# Antibody Fv variants against a Methanobacterium DUF3892 protein

The target is a DUF3892 domain-containing protein from Methanobacterium.

Target sequence: MSKWADYCISAVRYNNTGNHIEKVQVCEDYGKTLGNFEEWLRSNVISSLDNNKTFVTILMNEGGSCSRGVDVHGVNVNGKKYIRTDEDQTTQDNLGDLPRF

Starting heavy (HC) and light (LC) chains, each numbered sequentially: VH: EVQLVQSGAEVKKPGSSVKVSCKASGYIFKYFAISWVRQAPGQGLEWMGEITPIYGVTYYAQKFQGRVTITADESTSTAYMELSSLRSEDTAVYYCARAFYGYGSAIAYWGQGTLVTVSS VL: NFMLTQPHSVSESPGKTVTISCTRSSGDIEINPVQWYQQRPGSAPTTVIYRNNERPSGVPDRFSGSIDSSSNSASLTISGLKTEDEADYYCQSRDNRFDSLVFGGGTKLTVL

Every structure and outcome here comes from computational prediction, and none has been measured in an experiment.

## HC p.Tyr55Asn + p.Tyr103His

HC Tyr55 in CDR-H2 rests against target Ala11, Gln25 and Phe101, and HC Tyr103 in CDR-H3 against target Asp97. Of the starting design and this mutant, the start is predicted to bind far better. The mutant has no reliable pose. Lost aromatic surface may be responsible, at either position.

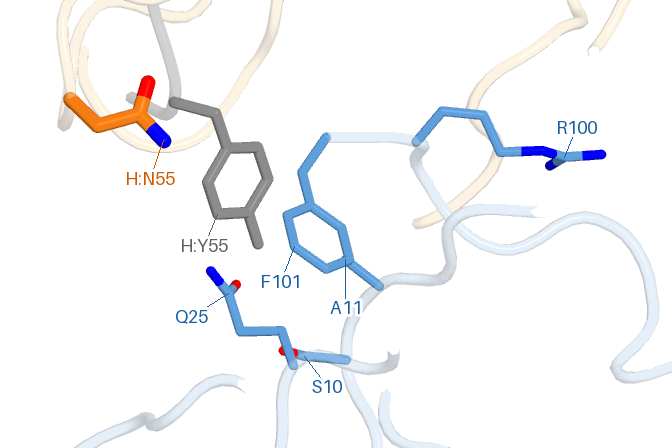
HC p.Tyr55Asn, with the old side chain gray, the new one orange, and target residues including Ala11, Gln25 and Phe101 blue. In every panel, a dashed line is a polar contact in that particular model; only those that persist from model to model count as bonds in the text.

## LC p.Ile31Leu

LC Ile31 in CDR-L1 touches target Gln92, and its backbone hydrogen-bonds to Asn94. The mutant shows weaker predicted binding than the start and is dropped. Its placement is uncertain, but the site may prefer isoleucine's β-branched shape.

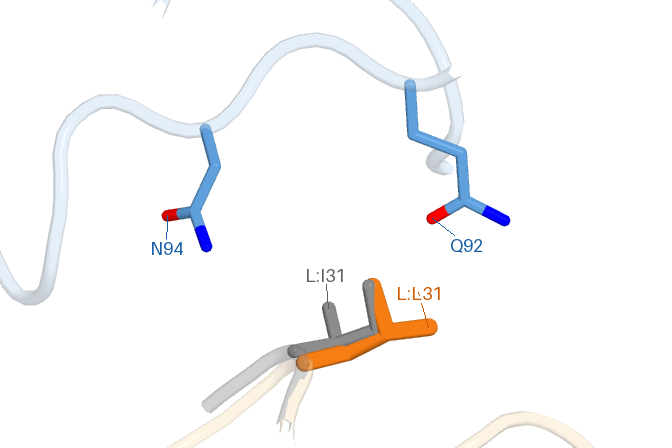
LC p.Ile31Leu beside target Gln92 and Asn94.

## HC p.Tyr55His

This replacement changes only the ring lying against target Ala11, Gln25 and Phe101. With it applied, binding is expected to fall far below that of the start, so tyrosine stays. No dependable pose emerges, though the smaller, more polar histidine probably covers this partly hydrophobic patch less well.

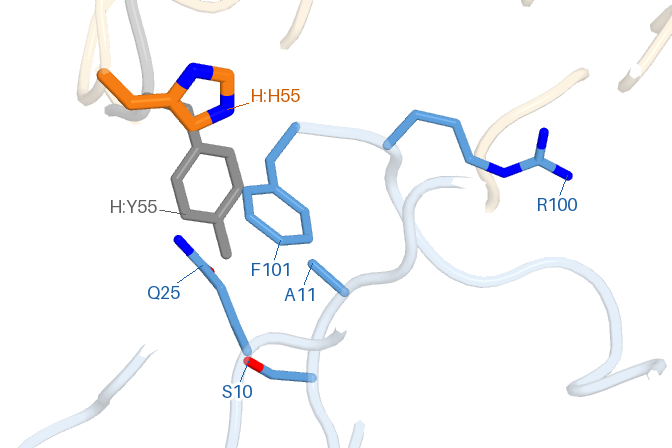
HC p.Tyr55His near target Ala11, Gln25 and Phe101.

## HC p.Val57Ser + LC p.Glu30Arg

HC Val57 in CDR-H2 contacts target Phe101, while LC Glu30 in CDR-L1 sits near the like-charged target Asp88. The prediction is improved binding relative to the start, making this the best design so far.

HC Ser57 keeps the Phe101 contact, and LC Arg30 forms a salt bridge with Asp88. HC Thr52 gains a hydrogen bond to the target Arg100 backbone, and HC Tyr101 settles against target Leu59 and Met60. Turning repulsion into attraction plausibly helps, although neither replacement is tested alone.

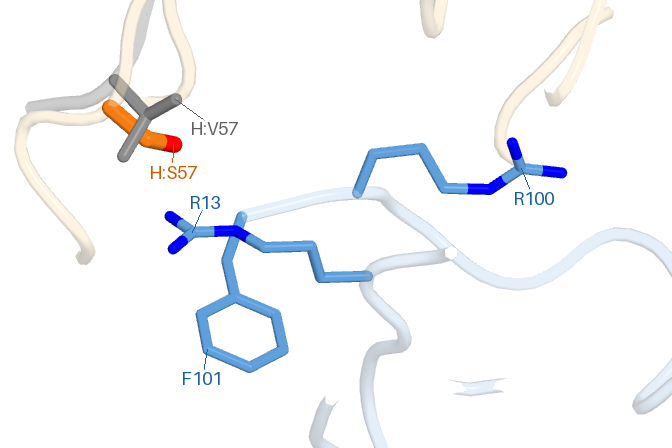
HC p.Val57Ser with target Arg13, Arg100 and Phe101.

## HC p.Arg98His + p.Tyr103Trp

In CDR-H3, Arg98 forms a salt bridge with target Glu62, and Tyr103 leans on target Asp97. Between this mutant and the best design so far, the latter is the better predicted binder and is kept.

HC His98 makes only a hydrogen bond to Glu62, and HC Trp103 meets Asp97 through its backbone. HC Phe32 and Ser57 gain contacts, while HC Thr52 and Tyr101 lose theirs. The missing charge pair is one possible cause.

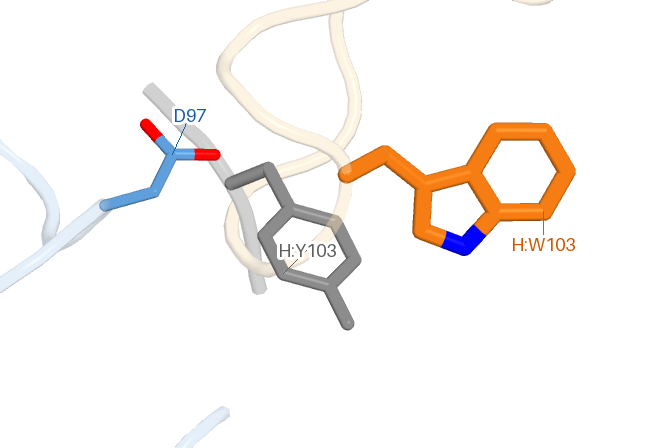
HC p.Tyr103Trp near target Asp97, with the old binder laid onto the new pose.

## HC p.Gly104Lys

HC Gly104 in CDR-H3 uses its backbone to hydrogen-bond with both the backbone and side chain of target Asp97. The mutant shows greatly reduced predicted binding and is set aside. It cannot be placed with confidence, but a long, charged side chain may disturb this close approach.

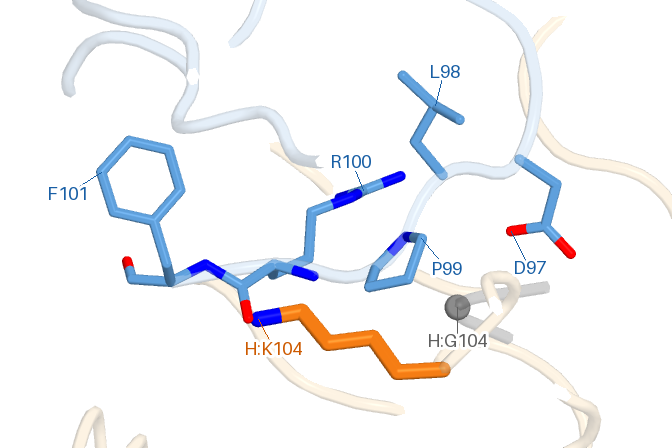
HC p.Gly104Lys laid onto the earlier design's pose, beside target Asp97 through Phe101.

## HC p.Tyr59Phe + LC p.Arg94Asn

HC Tyr59 in CDR-H2 lies against target Arg100 and Phe101 and hydrogen-bonds to the latter's backbone. LC Arg94 in CDR-L3 touches target Arg100 despite their shared charge. With both replaced, binding is expected to be much weaker, and neither change is kept. The geometry is unresolved, but losing the tyrosine hydroxyl or the arginine packing may outweigh any relief from repulsion.

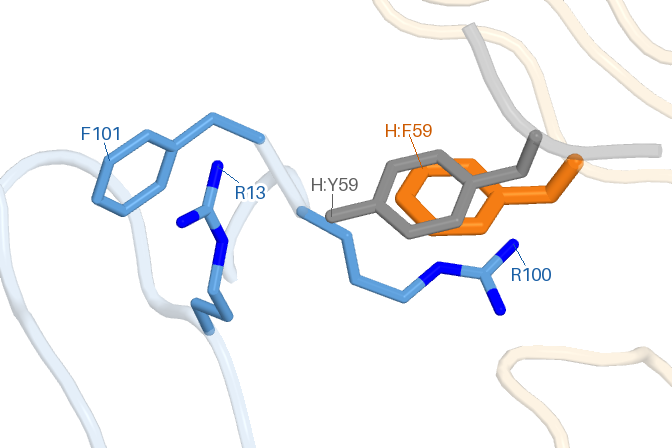
HC p.Tyr59Phe with target Arg13, Arg100 and Phe101.

## LC p.Asp28Met

LC Asp28 in CDR-L1 only grazes target Thr90. Predicted binding is about the same as for the best design so far, so aspartate stays. Methionine packs against Thr90, while HC Thr52 loses its hydrogen bond to target Arg100. These changes may cancel, or both may matter little.

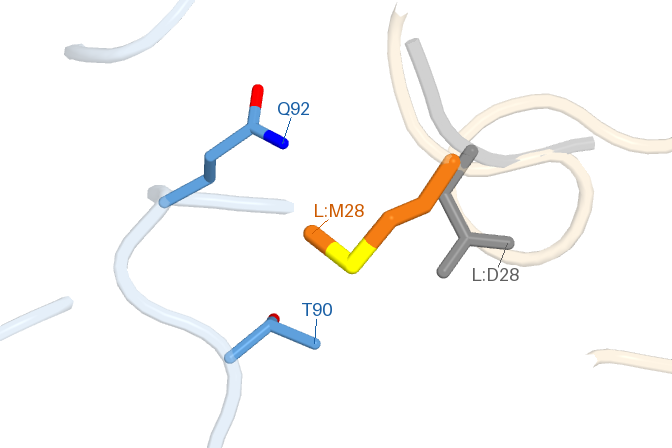
LC p.Asp28Met beside target Thr90 and Gln92.

## HC p.Ala33Thr + LC p.Arg97Asn

HC Ala33 in CDR-H1 has no consistent target contact, and LC Arg97 in CDR-L3 rests on target Thr17. Of this mutant and the best design so far, the mutant is predicted to bind better, and both replacements carry forward.

HC Thr33 brushes target Pro99, and LC Asn97 still meets Thr17. LC Phe98 gains packing and a backbone hydrogen bond with target Asn16, and HC Tyr103 reaches target Leu59. The benefit may come from better-seated neighbours, through either replacement.

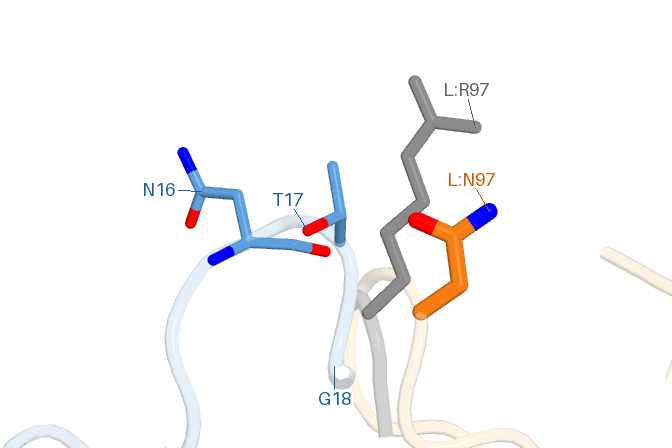
LC p.Arg97Asn beside target Asn16, Thr17 and Gly18.

## LC p.Ile31Tyr + p.Asn97Tyr

LC Ile31 contacts target Gln92 and Asn94, and LC Asn97 contacts target Thr17. The mutant shows far weaker predicted binding and is dropped.

Both tyrosines preserve those contacts, and LC Tyr31 adds target Thr90, but LC Phe98 loses its hold on target Asn16. Added bulk may unseat CDR-L3, although the contacts only partly explain so large a decline.

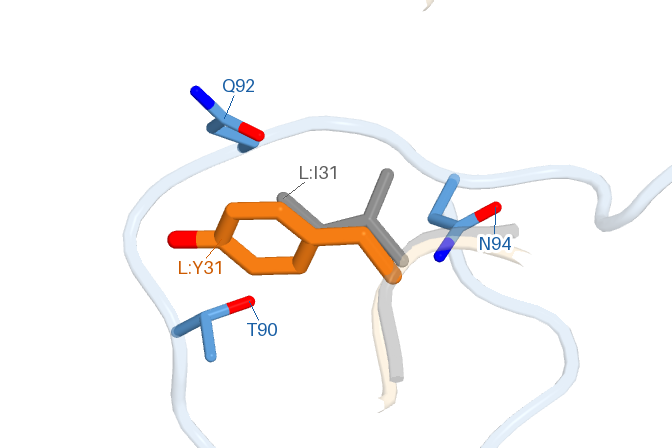
LC p.Ile31Tyr with target Thr90, Gln92 and Asn94.

## HC p.Gly104Leu

Leucine replaces the glycine whose backbone bonds to target Asp97. With this applied, binding is expected to drop sharply, so glycine stays.

HC Leu104 touches target Asp97 and Arg100 but loses the backbone-to-backbone bond. HC Tyr101 gains hydrogen bonds to target Asn61 and Ser67, while HC Tyr59, HC Tyr103 and LC Ile31 lose some packing. Accommodating leucine seems to shift several loops.

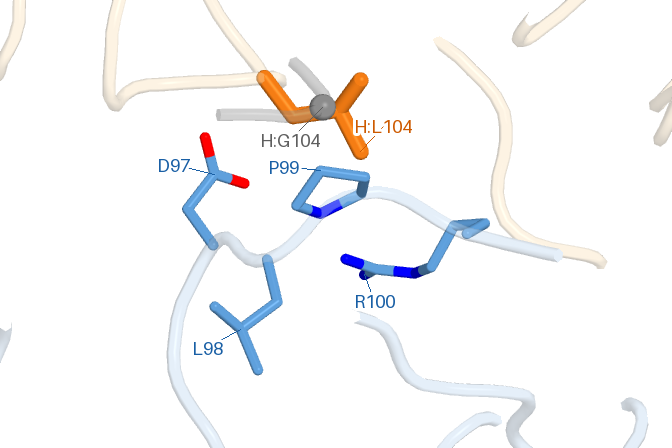
HC p.Gly104Leu beside target Asp97 through Arg100.

## HC p.Tyr31Asp

HC Tyr31 in CDR-H1 covers target Met60 and Gly64. The prediction is much weaker binding than for the best design so far, which is retained. No trustworthy pose is available, but a short carboxylate is probably a poor substitute for a ring on this nonpolar surface.

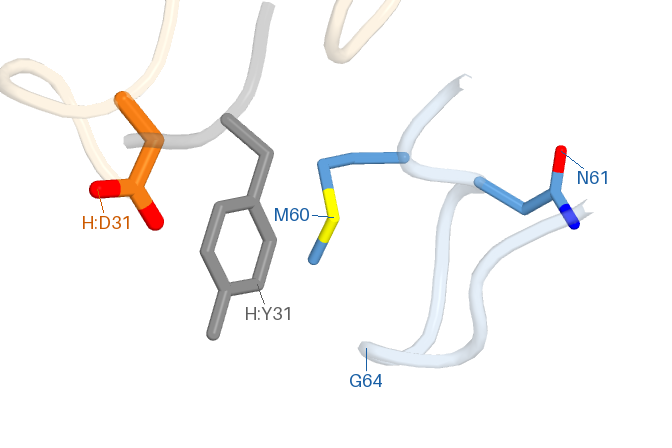
HC p.Tyr31Asp near target Met60, Asn61 and Gly64.

## HC p.Tyr31Arg + LC p.Asn97Trp

These replacements alter the ring on target Met60 and Gly64 and the asparagine on target Thr17. Against this mutant, the best design so far remains the better predicted binder by a wide margin. The new contacts are uncertain. A charged residue may again suit HC position 31 poorly, though the bulky tryptophan could contribute.

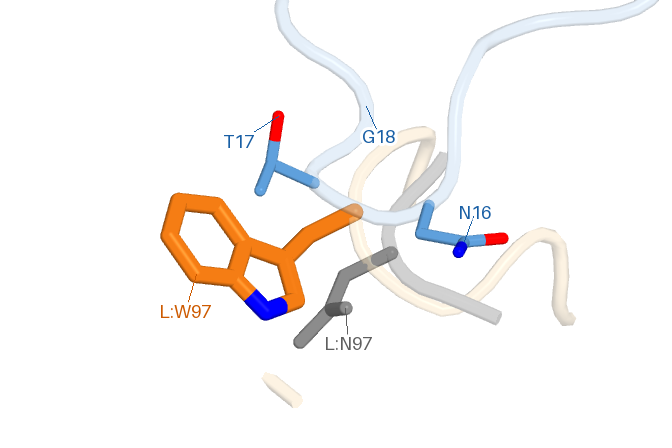
LC p.Asn97Trp beside target Asn16, Thr17 and Gly18.

## HC p.Tyr101Pro

HC Tyr101 in CDR-H3 lies across target Leu59, Met60 and Asn61. The mutant shows improved predicted binding and becomes the best design so far.

Proline only skims those residues and Glu62, and HC Gly104 loses its bond to the target Asp97 side chain while keeping the backbone pairing. Contacts therefore do not explain the gain. Proline restricts backbone motion and may favor a suitable loop shape.

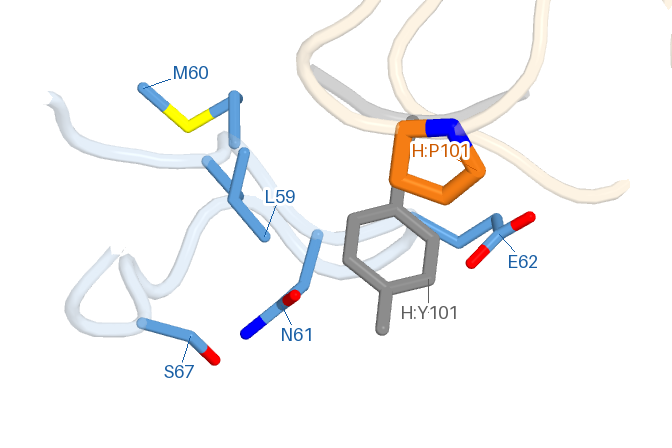
HC p.Tyr101Pro near target Leu59 through Glu62 and Ser67.

## HC p.Pro101Tyr + p.Gly104His

HC Pro101 lightly touches target Leu59 through Glu62, and HC Gly104 pairs with the target Asp97 backbone. With both replaced, binding is expected to weaken, and neither change is kept.

Tyrosine regains its packing and hydrogen-bonds to target Asn61 and Ser67. Histidine contacts target Asp97 through Pro99, its backbone now bonding to the Asp97 side chain instead. HC Ala106 loses its bond to Asp97, and LC Ile31 loses target Gln92 and Asn94. Removing proline could itself explain the decline, so histidine's share is unclear.

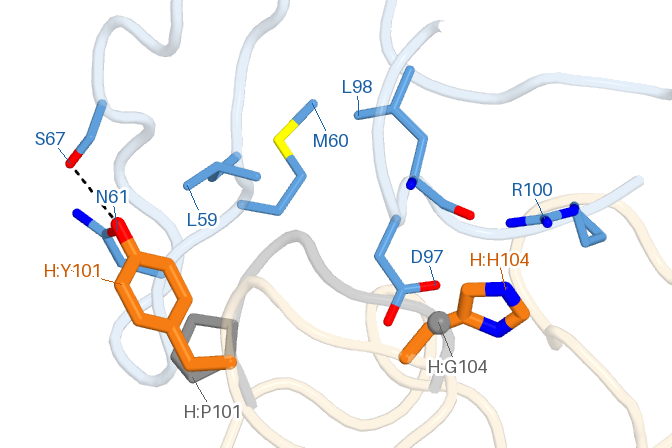
HC p.Pro101Tyr + p.Gly104His with target residues including Leu59, Asn61, Ser67 and Asp97.

## HC p.Gly102Trp

HC Gly102 in CDR-H3 makes glancing contact with target Leu59, Met60 and Asp97 through Pro99. The prediction is far weaker binding than for the best design so far, so glycine stays.

Tryptophan rests on Leu59, but HC Tyr27 loses target Glu62 and HC Ala106 loses its bond to target Asp97. The large ring probably crowds the space between two target segments.

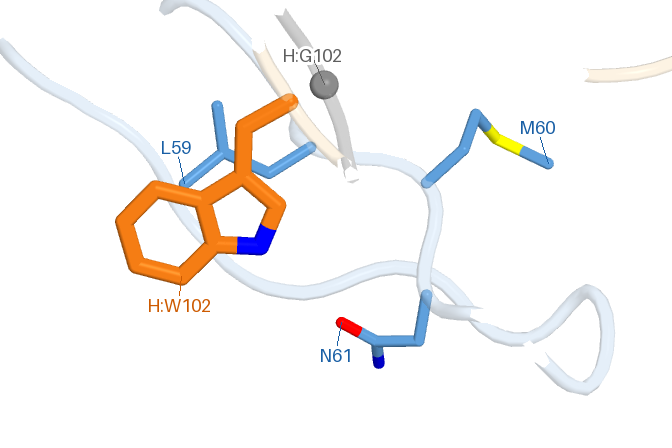
HC p.Gly102Trp beside target Leu59, Met60 and Asn61.

## The resulting design

The best design overall carries HC p.Ala33Thr + p.Val57Ser + p.Tyr101Pro and LC p.Glu30Arg + p.Arg97Asn. It is predicted to bind far better than the start, and its interface is modelled with moderate confidence.

Final sequences: VH: EVQLVQSGAEVKKPGSSVKVSCKASGYIFKYFTISWVRQAPGQGLEWMGEITPIYGSTYYAQKFQGRVTITADESTSTAYMELSSLRSEDTAVYYCARAFPGYGSAIAYWGQGTLVTVSS VL: NFMLTQPHSVSESPGKTVTISCTRSSGDIRINPVQWYQQRPGSAPTTVIYRNNERPSGVPDRFSGSIDSSSNSASLTISGLKTEDEADYYCQSRDNNFDSLVFGGGTKLTVL

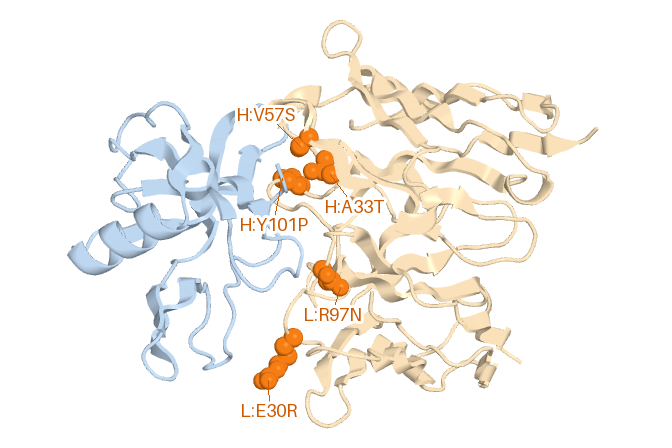
The whole final complex, with the target pale blue, the binder pale orange and side chains that differ from the start as orange spheres.

## What the predictions favor

The interface centres on target Asp97 through Phe101. The backbone of HC Gly104, Ser105 and Ala106 hydrogen-bonds to Asp97, LC Asn96 and Asp99 give Arg100 polar and acidic partners, and HC Tyr55 and Tyr59 pack against Phe101. On target Met60 through Gly64, the predictions favor aromatic HC Tyr31 and, less certainly, positively charged HC Arg98 opposite Glu62.

They also favor proline at HC 101, glycine at HC 102 and 104, and isoleucine at LC 31. HC Thr33, HC Ser57, LC Arg30 and LC Asn97 are supported only by paired replacements, and the salt bridge to target Asp88 is not among the final modelled contacts.

The predictions argue against trading the HC 31 and 55 tyrosines for smaller or charged residues, enlarging the two CDR-H3 glycines and, tentatively, placing large aromatics at LC 97. Preserving the fit of the loops appears to matter more than adding side-chain contact.